# Fitting a nanobody to the helices of FlaI

A helical surface that mixes acidic, basic and nonpolar side chains poses a chemical problem: a binder has to cover the greasy patches while giving the nearby charges either partners or access to water. Here that surface belonged to the flagellar rod protein FlaI from Vibrio sp. 10N.286.49.B3, and the binder was a 123-residue nanobody. All structures and changes in binding were computed, and none was measured.

Target sequence: MDELNQLRDLDHQLMTKLHQSEINSEEISVLVDTREQRLNSILSKLAQDPSLKSCPQWHEAVVRTKTLLELMESETQRAGQALVKYRHGNKSVQQYKKFL

Starting nanobody: QVKLEESGGGSVQAGGSLRLSCAASGHTSKEYLMGWFRQVPGKEREGVARIYSVGGYTWYADSVRDRFTISQDNAKNTVYLQMNSLKLEDTAIYYCTLNGGGGYYEGDWGEVWGQGTQVTVSS

A model of the two together, with the target as the first chain:
């Protein structure tokens, strides 16, 4: 399913950027906003047809969502006061929680 | 059914080293999230080290970041935790966990937990 493949490509971009020594919070925010739009479309389709949850690409997306949540939380804790502006954009963490 | 086979725990004096292993069997996904949480009795469990199977992404609790190293053998679906410079406060039950082993989901993202491995650090 192309939407799940597009989500996968976006998730790899996020993981790569979150692993860099200097995190650009503006880039992360843009990617997270885009991710939310794509995931909302996917979730709408799943709500109409729950059997789509047996799709392998969906299982992979669930693993990546969990991974991104843990990675985002770890980077927020590690950054402390150095990422004050990122804490104000704590929107990315809250938006991932909506999918739980 | 996904199974986690843990090994490598035990007792060691402070400053020593241990290496934990966790092998996952019964799943076919190449995308998985593995690692360890630990729990001291009477306290909440805490994440220790995590590794995502694709791309070499790892992250650690701040308390262990420079002392523990997580690694993987993708061909065997096995992860290792090298624990160096162990401290008394590292004493805990270490649980291997896995996400992405199958289509089973419960309220914690379908996470599978091992039986736990005791690590005891003495002075």
């Amino acid at each position: 399913m192309d939407e799940l493949n597009q989500l996968r490509d976006l998730d790899h971009q996020l993981m790569t950027k979150l692993h860099q020594s200097e995190i650009n919070s503006e880039e992360i925010s843009v990617l997270v906003d885009t991710r939310e739009q794509r995931l909302n479309s996917i979730l709408s389709k799943l709500a109409q047809d729950p059997s789509l949850k047996s799709c392998p690409q969906w299982h992979e997306a669930v693993v990546r969502t969990k991974t991104l949540l843990e990675l985002m939380e770890s980077e927020t804790q590690r950054a402390g006061q150095a990422l004050v502006k990122y804490r104000h954009g704590n929107k990315s963490v809250q938006q991932y929680k909506k999918f739980l | 059914q996904v199974k986690l086979e843990e090994s490598g725990g035990g007792s060691v004096q402070a400053g020593g080293s241990l290496r934990l292993s966790c092998a996952a069997s019964g799943h076919t996904s190449k995308e998985y999230l593995m690692g360890w949480f630990r729990q001291v009795p009477g306290k909440e469990r805490e994440g220790v080290a995590r590794i995502y199977s694709v791309g070499g992404y790892t992250w650690y609790a701040d308390s262990v970041r420079d002392r523990f190293t997580i690694s993987q053998d993708n061909a065997k679906n096995t992860v290792y935790l090298q624990m160096n410079s162990l401290k008394l406060e590292d004493t805990a039950i270490y649980y291997c966990t896995l996400n992405g082993g199958g289509g089973y989901y419960e309220g914690d993202w379908g996470e599978v937990w091992g039986q736990g491995t005791q690590v005891t650090v003495s002075s």

Numbering runs sequentially along each chain and follows no antibody scheme. In the starting model, the binder's Y52, Y57 and W59, in CDR2, lay across a stretch of the target that included M15, T67 and L71. The binder's E31 and R50 formed salt bridges with target R64 and E70, respectively, while its W109, in CDR3, reached target V62, T65, K66 and L100. Each step was compared with the parent, meaning the best design up to that point.

## CDR2 beside target H19

In step 1, Y57→S was expected to weaken binding greatly. The CDR2 tyrosine had rested against target M15, T16 and H19 and formed a hydrogen bond to T16. With serine, the complex could not be modelled reliably. Serine has a hydroxyl but neither the ring nor the reach of tyrosine, so lost packing, a lost hydrogen bond or both could have been responsible.

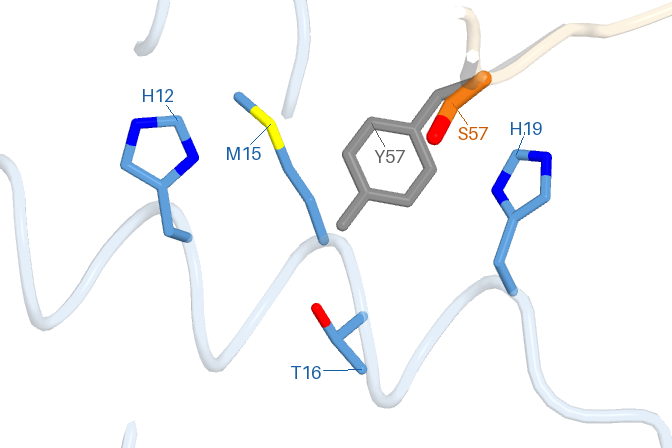
Y57→S overlaid on the parent's pose near target M15, T16 and H19, with the old side chain in gray, the new one in orange and target residues in blue. Only one of the repeated predictions is pictured each time, with dashes for its possible hydrogen bonds; only those that persist from model to model count as bonds in the text.

In step 2, the neighbouring T58→V replacement left predicted affinity about the same. Both residues formed a hydrogen bond to target H19 through the backbone, which probably explains why trading the side-chain hydroxyl for a methyl group mattered little. The parent kept its threonine.

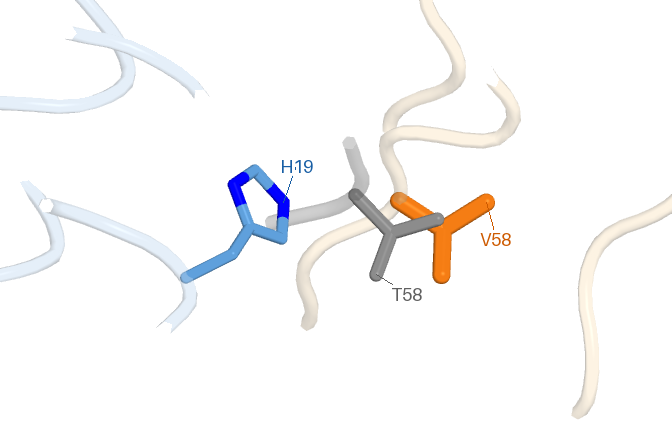
T58→V beside target H19.

## CDR3 and CDR1 along the central helix

Given G102→K in step 3, the binder was predicted to hold the target better. This CDR3 position only grazed target H59, whether as glycine or lysine, and the binder's N99 lost its contact with target K66. The contacts therefore did not explain the gain. K102 was carried forward in the new parent.

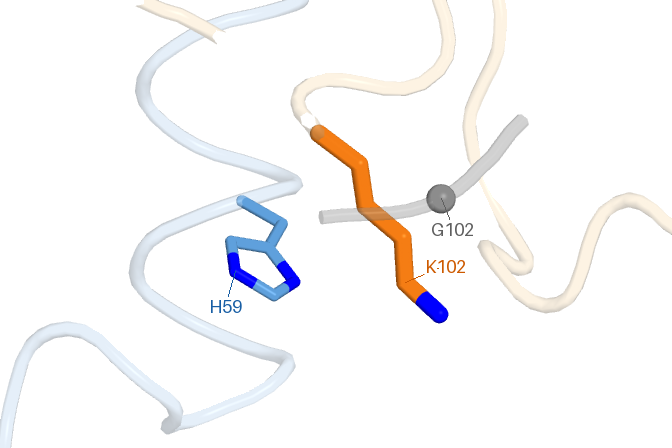
G102→K near target H59, with the old binder overlaid on the new pose.

Step 4 flagged L33→Q as a likely large loss of affinity. In CDR1, the leucine had packed against target K66 and T67, whereas the glutamine variant found no dependable binding arrangement. Lysine's hydrocarbon stem and threonine's methyl group both offer nonpolar surface, and a polar amide may have been a poor match for them.

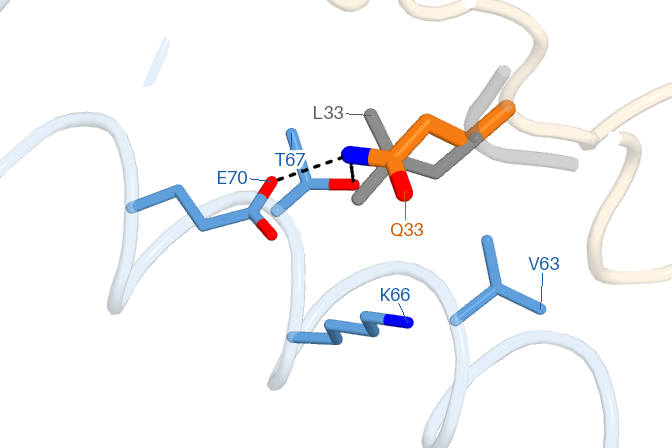
L33→Q among target V63, K66, T67 and E70.

According to the prediction for step 5, G101→L made the binder much worse at holding the target. The CDR3 glycine had brushed target H59, V62 and V63, but leucine made no consistent contact. The binder shifted, separating its Y52 from target V63 and its W109 from target T65. The added side chain may have lacked room, or the loop may have needed a backbone shape that favors glycine.

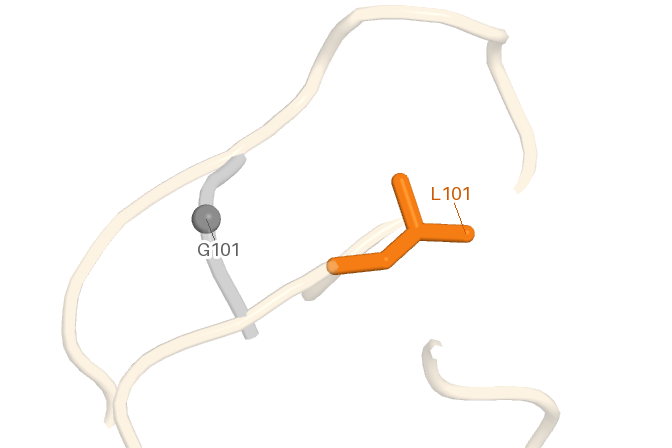
G101→L, with the old binder overlaid on the new pose and no target residue close enough to be drawn.

## CDR2 over target M15 and T16

When it came to Y57→G in step 6, predicted binding got far worse. Glycine removed the entire side chain that had covered target M15, T16 and H19, and the model no longer settled on a convincing complex. Extra backbone flexibility could have contributed, although the similar result with serine pointed toward the missing side chain.

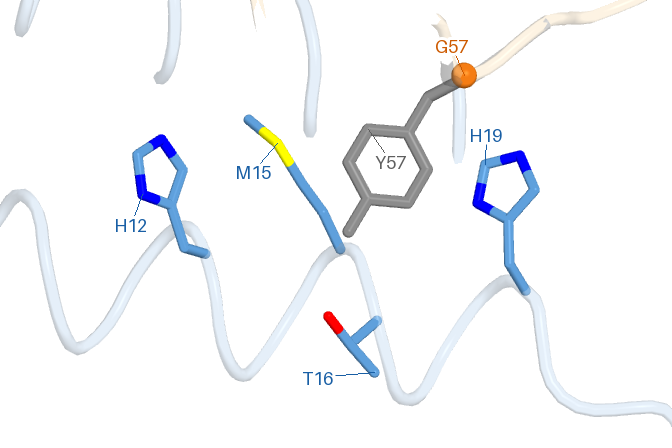
Y57→G overlaid on the parent's pose beside target M15, T16 and H19.

In step 7, Y57→K was expected to weaken binding severely. Lysine offered length and a hydrocarbon stem, yet no reliable complex emerged to replace the tyrosine's contacts with target M15, T16 and H19. A flexible, charged chain was apparently no substitute for a broad ring.

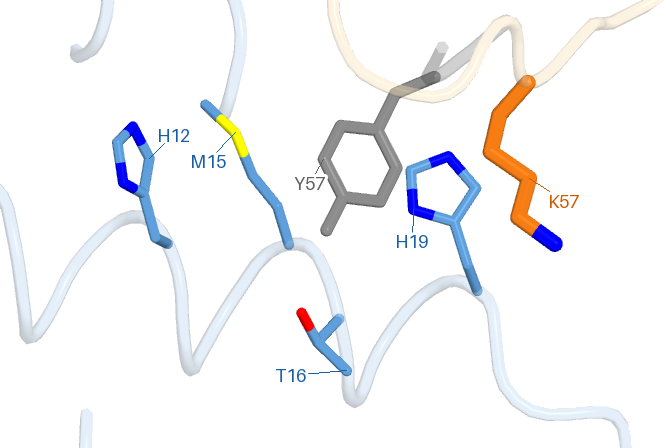
Y57→K near target H12, M15, T16 and H19.

## The loops around target E60

In step 8, E31→F + G101→P badly compromised predicted affinity. In this parent, the CDR1 glutamate formed salt bridges with target R8 and R64 and packed against R64 and E60, despite sharing the latter's charge. G101 lightly touched target H59, V62 and V63. Phenylalanine removed the charge and proline restricted the CDR3 backbone, but the variant's placement was too uncertain to read, and neither replacement could be blamed alone.

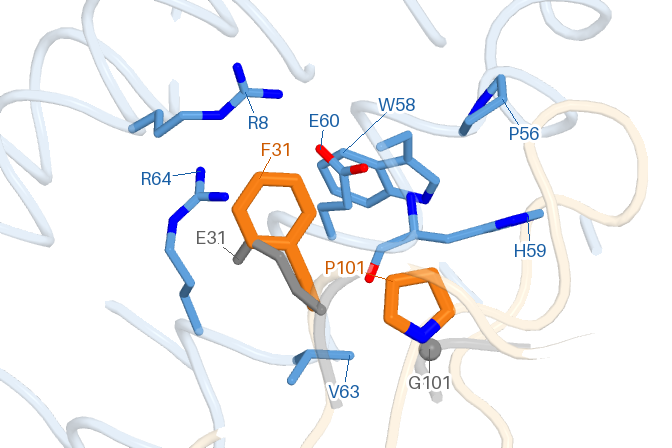
E31→F + G101→P overlaid on the parent's pose, with target R8, H59, E60, V63 and R64 among the residues drawn.

With G101→Y in step 9, the binder was likely to bind far worse. The glycine's light contacts with target H59, V62 and V63 gave way to a complex that could not be placed with confidence. Taken with leucine, this suggested that position 101 accommodated bulk poorly. Sparse contacts need not mean that there is space to fill.

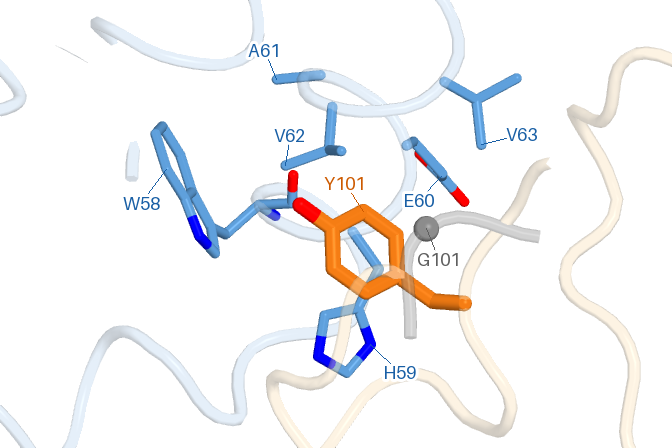
G101→Y overlaid on the parent's pose beside target H59, E60, V62 and V63.

## The CDR2 and CDR1 contacts from target R8 to H19

Step 10 flagged Y57→R for a steep predicted drop in affinity. Arginine has a flat tip that can stack and donate hydrogen bonds, but it yielded no trustworthy arrangement over target M15, T16 and H19, where tyrosine had packed. With small and long, charged side chains both faring poorly, a neutral aromatic surface seemed the likeliest requirement.

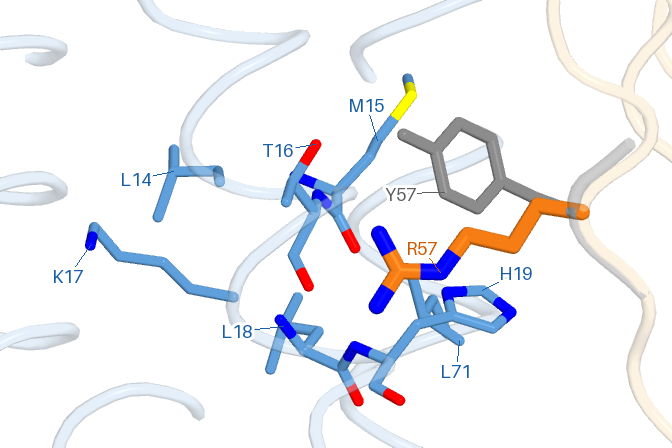
Y57→R overlaid on the parent's pose, with target M15, T16, H19 and L71 among the residues drawn.

By the prediction for step 11, E31→N left the binder far less able to hold the target. Asparagine is shorter than glutamate and uncharged, so it could not reproduce the salt bridges to target R8 and R64, and the binding arrangement became uncertain. Those attractions presumably outweighed any repulsion from target E60.

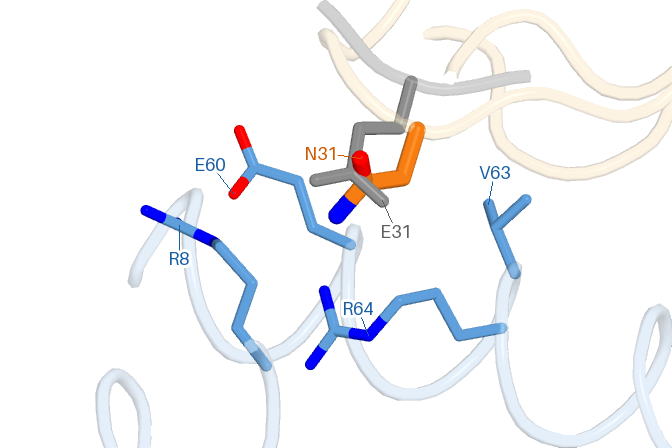
E31→N overlaid on the parent's pose near target R8, E60 and R64.

As for Y52→F + Y57→F in step 12, modelled binding got better. Both CDR2 positions kept their rings and shed their hydroxyls. F52 still packed against target M15, R64 and T67, though no longer V63. F57 still covered target M15, T16 and H19, without the hydrogen bond to T16. Elsewhere, the binder's E31 gained a hydrogen bond to target H12, and its N99 regained contact with target K66.

A hydroxyl is costly to bury unless it finds a good partner, which may explain the improvement, though neither replacement could be credited separately. The hydrogen bond from position 57 was evidently dispensable in this combination. Both phenylalanines entered the new parent.

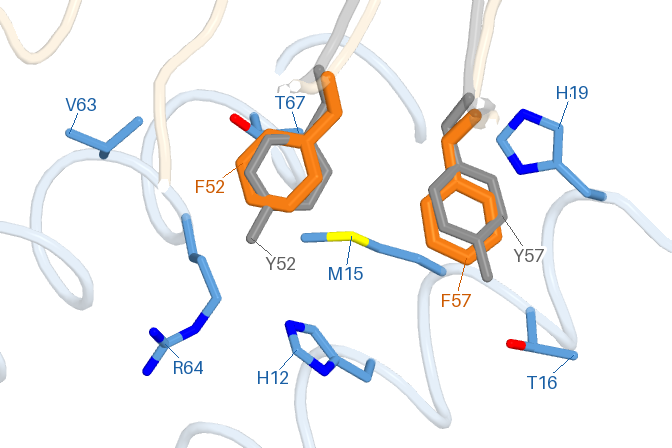
Y52→F + Y57→F against target M15, T16, H19, R64 and T67.

## The pocket of contacts around target R64 and V63

In step 13, E31→N, now made in the phenylalanine-bearing parent, was expected to weaken binding sharply. Here the glutamate had a hydrogen bond to target H12, a salt bridge to R64, and packing against E60 and R64. Asparagine again gave no credible complex. The same result in two parents strengthened the case that glutamate's charge, reach or both mattered.

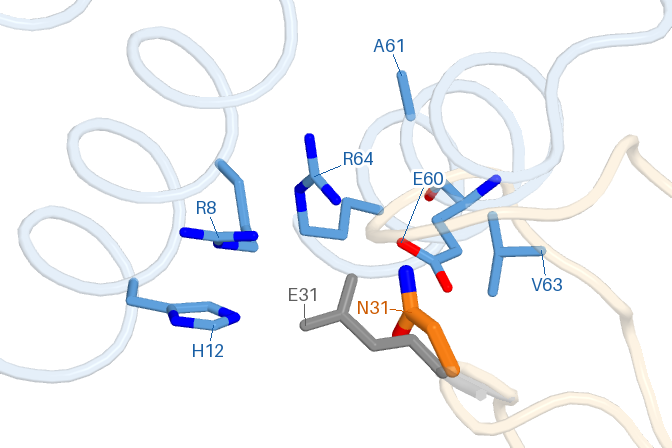
E31→N overlaid on the parent's pose near target H12, E60 and R64.

In step 14, the CDR1 pair E31→Q + L33→V heavily compromised computed affinity. Glutamine kept glutamate's length but lacked the charge for the salt bridge to target R64, while valine shortened a side chain that had touched target T67. The variant had no well-defined position on the target. Because both changed together, this did not establish that charge alone was decisive.

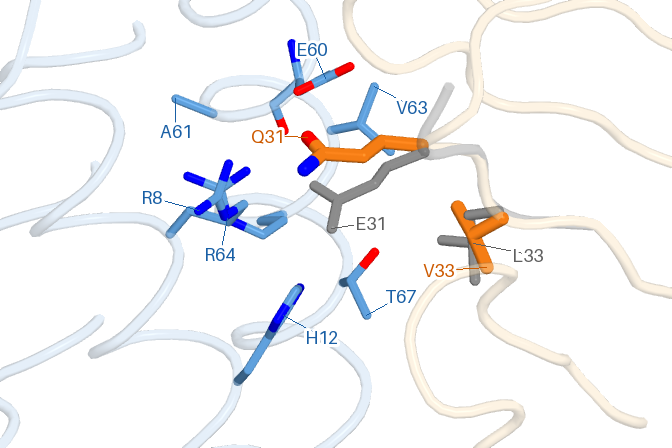
E31→Q + L33→V overlaid on the parent's pose near target H12, E60, R64 and T67.

Given F52→L in step 15, the binder was predicted to bind much worse. The CDR2 ring had spanned target M15, R64 and T67, and with leucine the complex could not be placed reliably. Since tyrosine and phenylalanine had both packed here, the position seemed to need a broad, flat face as well as hydrophobicity.

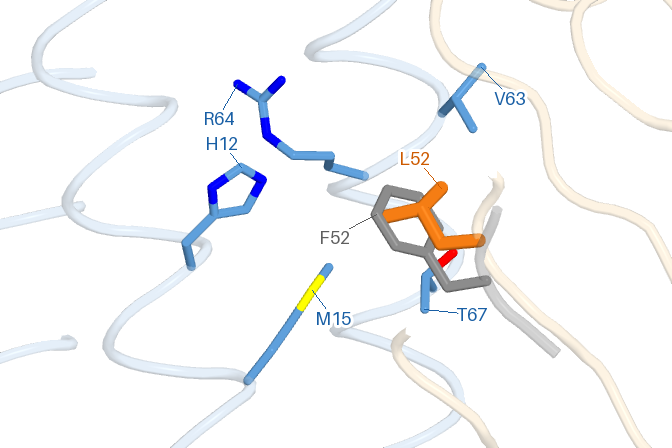
F52→L among target M15, V63, R64 and T67.

Step 16 flagged G100→T as a likely gain in affinity. This CDR3 glycine had skimmed target V63, and threonine made only light contact with V63 and H59. More changed around it: the binder's W59 gained a hydrogen bond to target E70, its K102 packed against target H59, and its N99 moved from target K66 to V63. The binder's L33 lost contact with target T67. Threonine's branched side chain may have steadied the loop in a favorable shape, and it was retained.

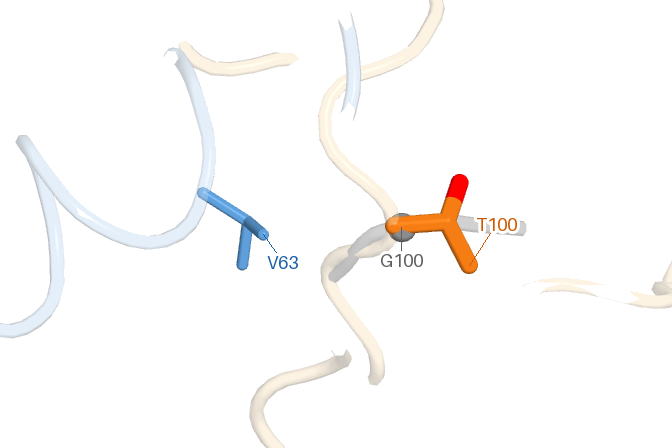
G100→T beside target V63.

## The whole interface

The best design overall carried Y52→F + Y57→F + G100→T + G102→K. It was predicted to bind far better than the starting nanobody, and its interface was modelled with confidence.

Final nanobody: QVKLEESGGGSVQAGGSLRLSCAASGHTSKEYLMGWFRQVPGKEREGVARIFSVGGFTWYADSVRDRFTISQDNAKNTVYLQMNSLKLEDTAIYYCTLNTGKGYYEGDWGEVWGQGTQVTVSS

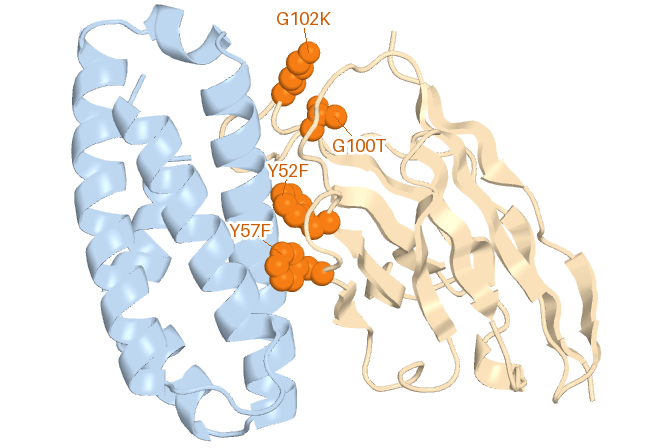
The whole final complex, with the target in pale blue, the binder in pale orange and the side chains that differ from the start as orange spheres.

Against this target, the predictions favored aromatic rings at binder positions 52 and 57, flanking target M15, with paired phenylalanines preferred to paired tyrosines. They also favored glutamate at binder position 31, facing target R64 and H12. In CDR3, the preferred arrangement was threonine at 100, glycine at 101 and lysine at 102, while CDR2 position 58 accepted either threonine or valine.

The binder's R50 and W59 engaged target E70, and its Y104 and W109 packed against target V62 and L100, although none of these was tested by replacement. The predictions argued against small or positively charged side chains at binder position 57, leucine at 52, asparagine at 31, glutamine at 33 and bulk at 101.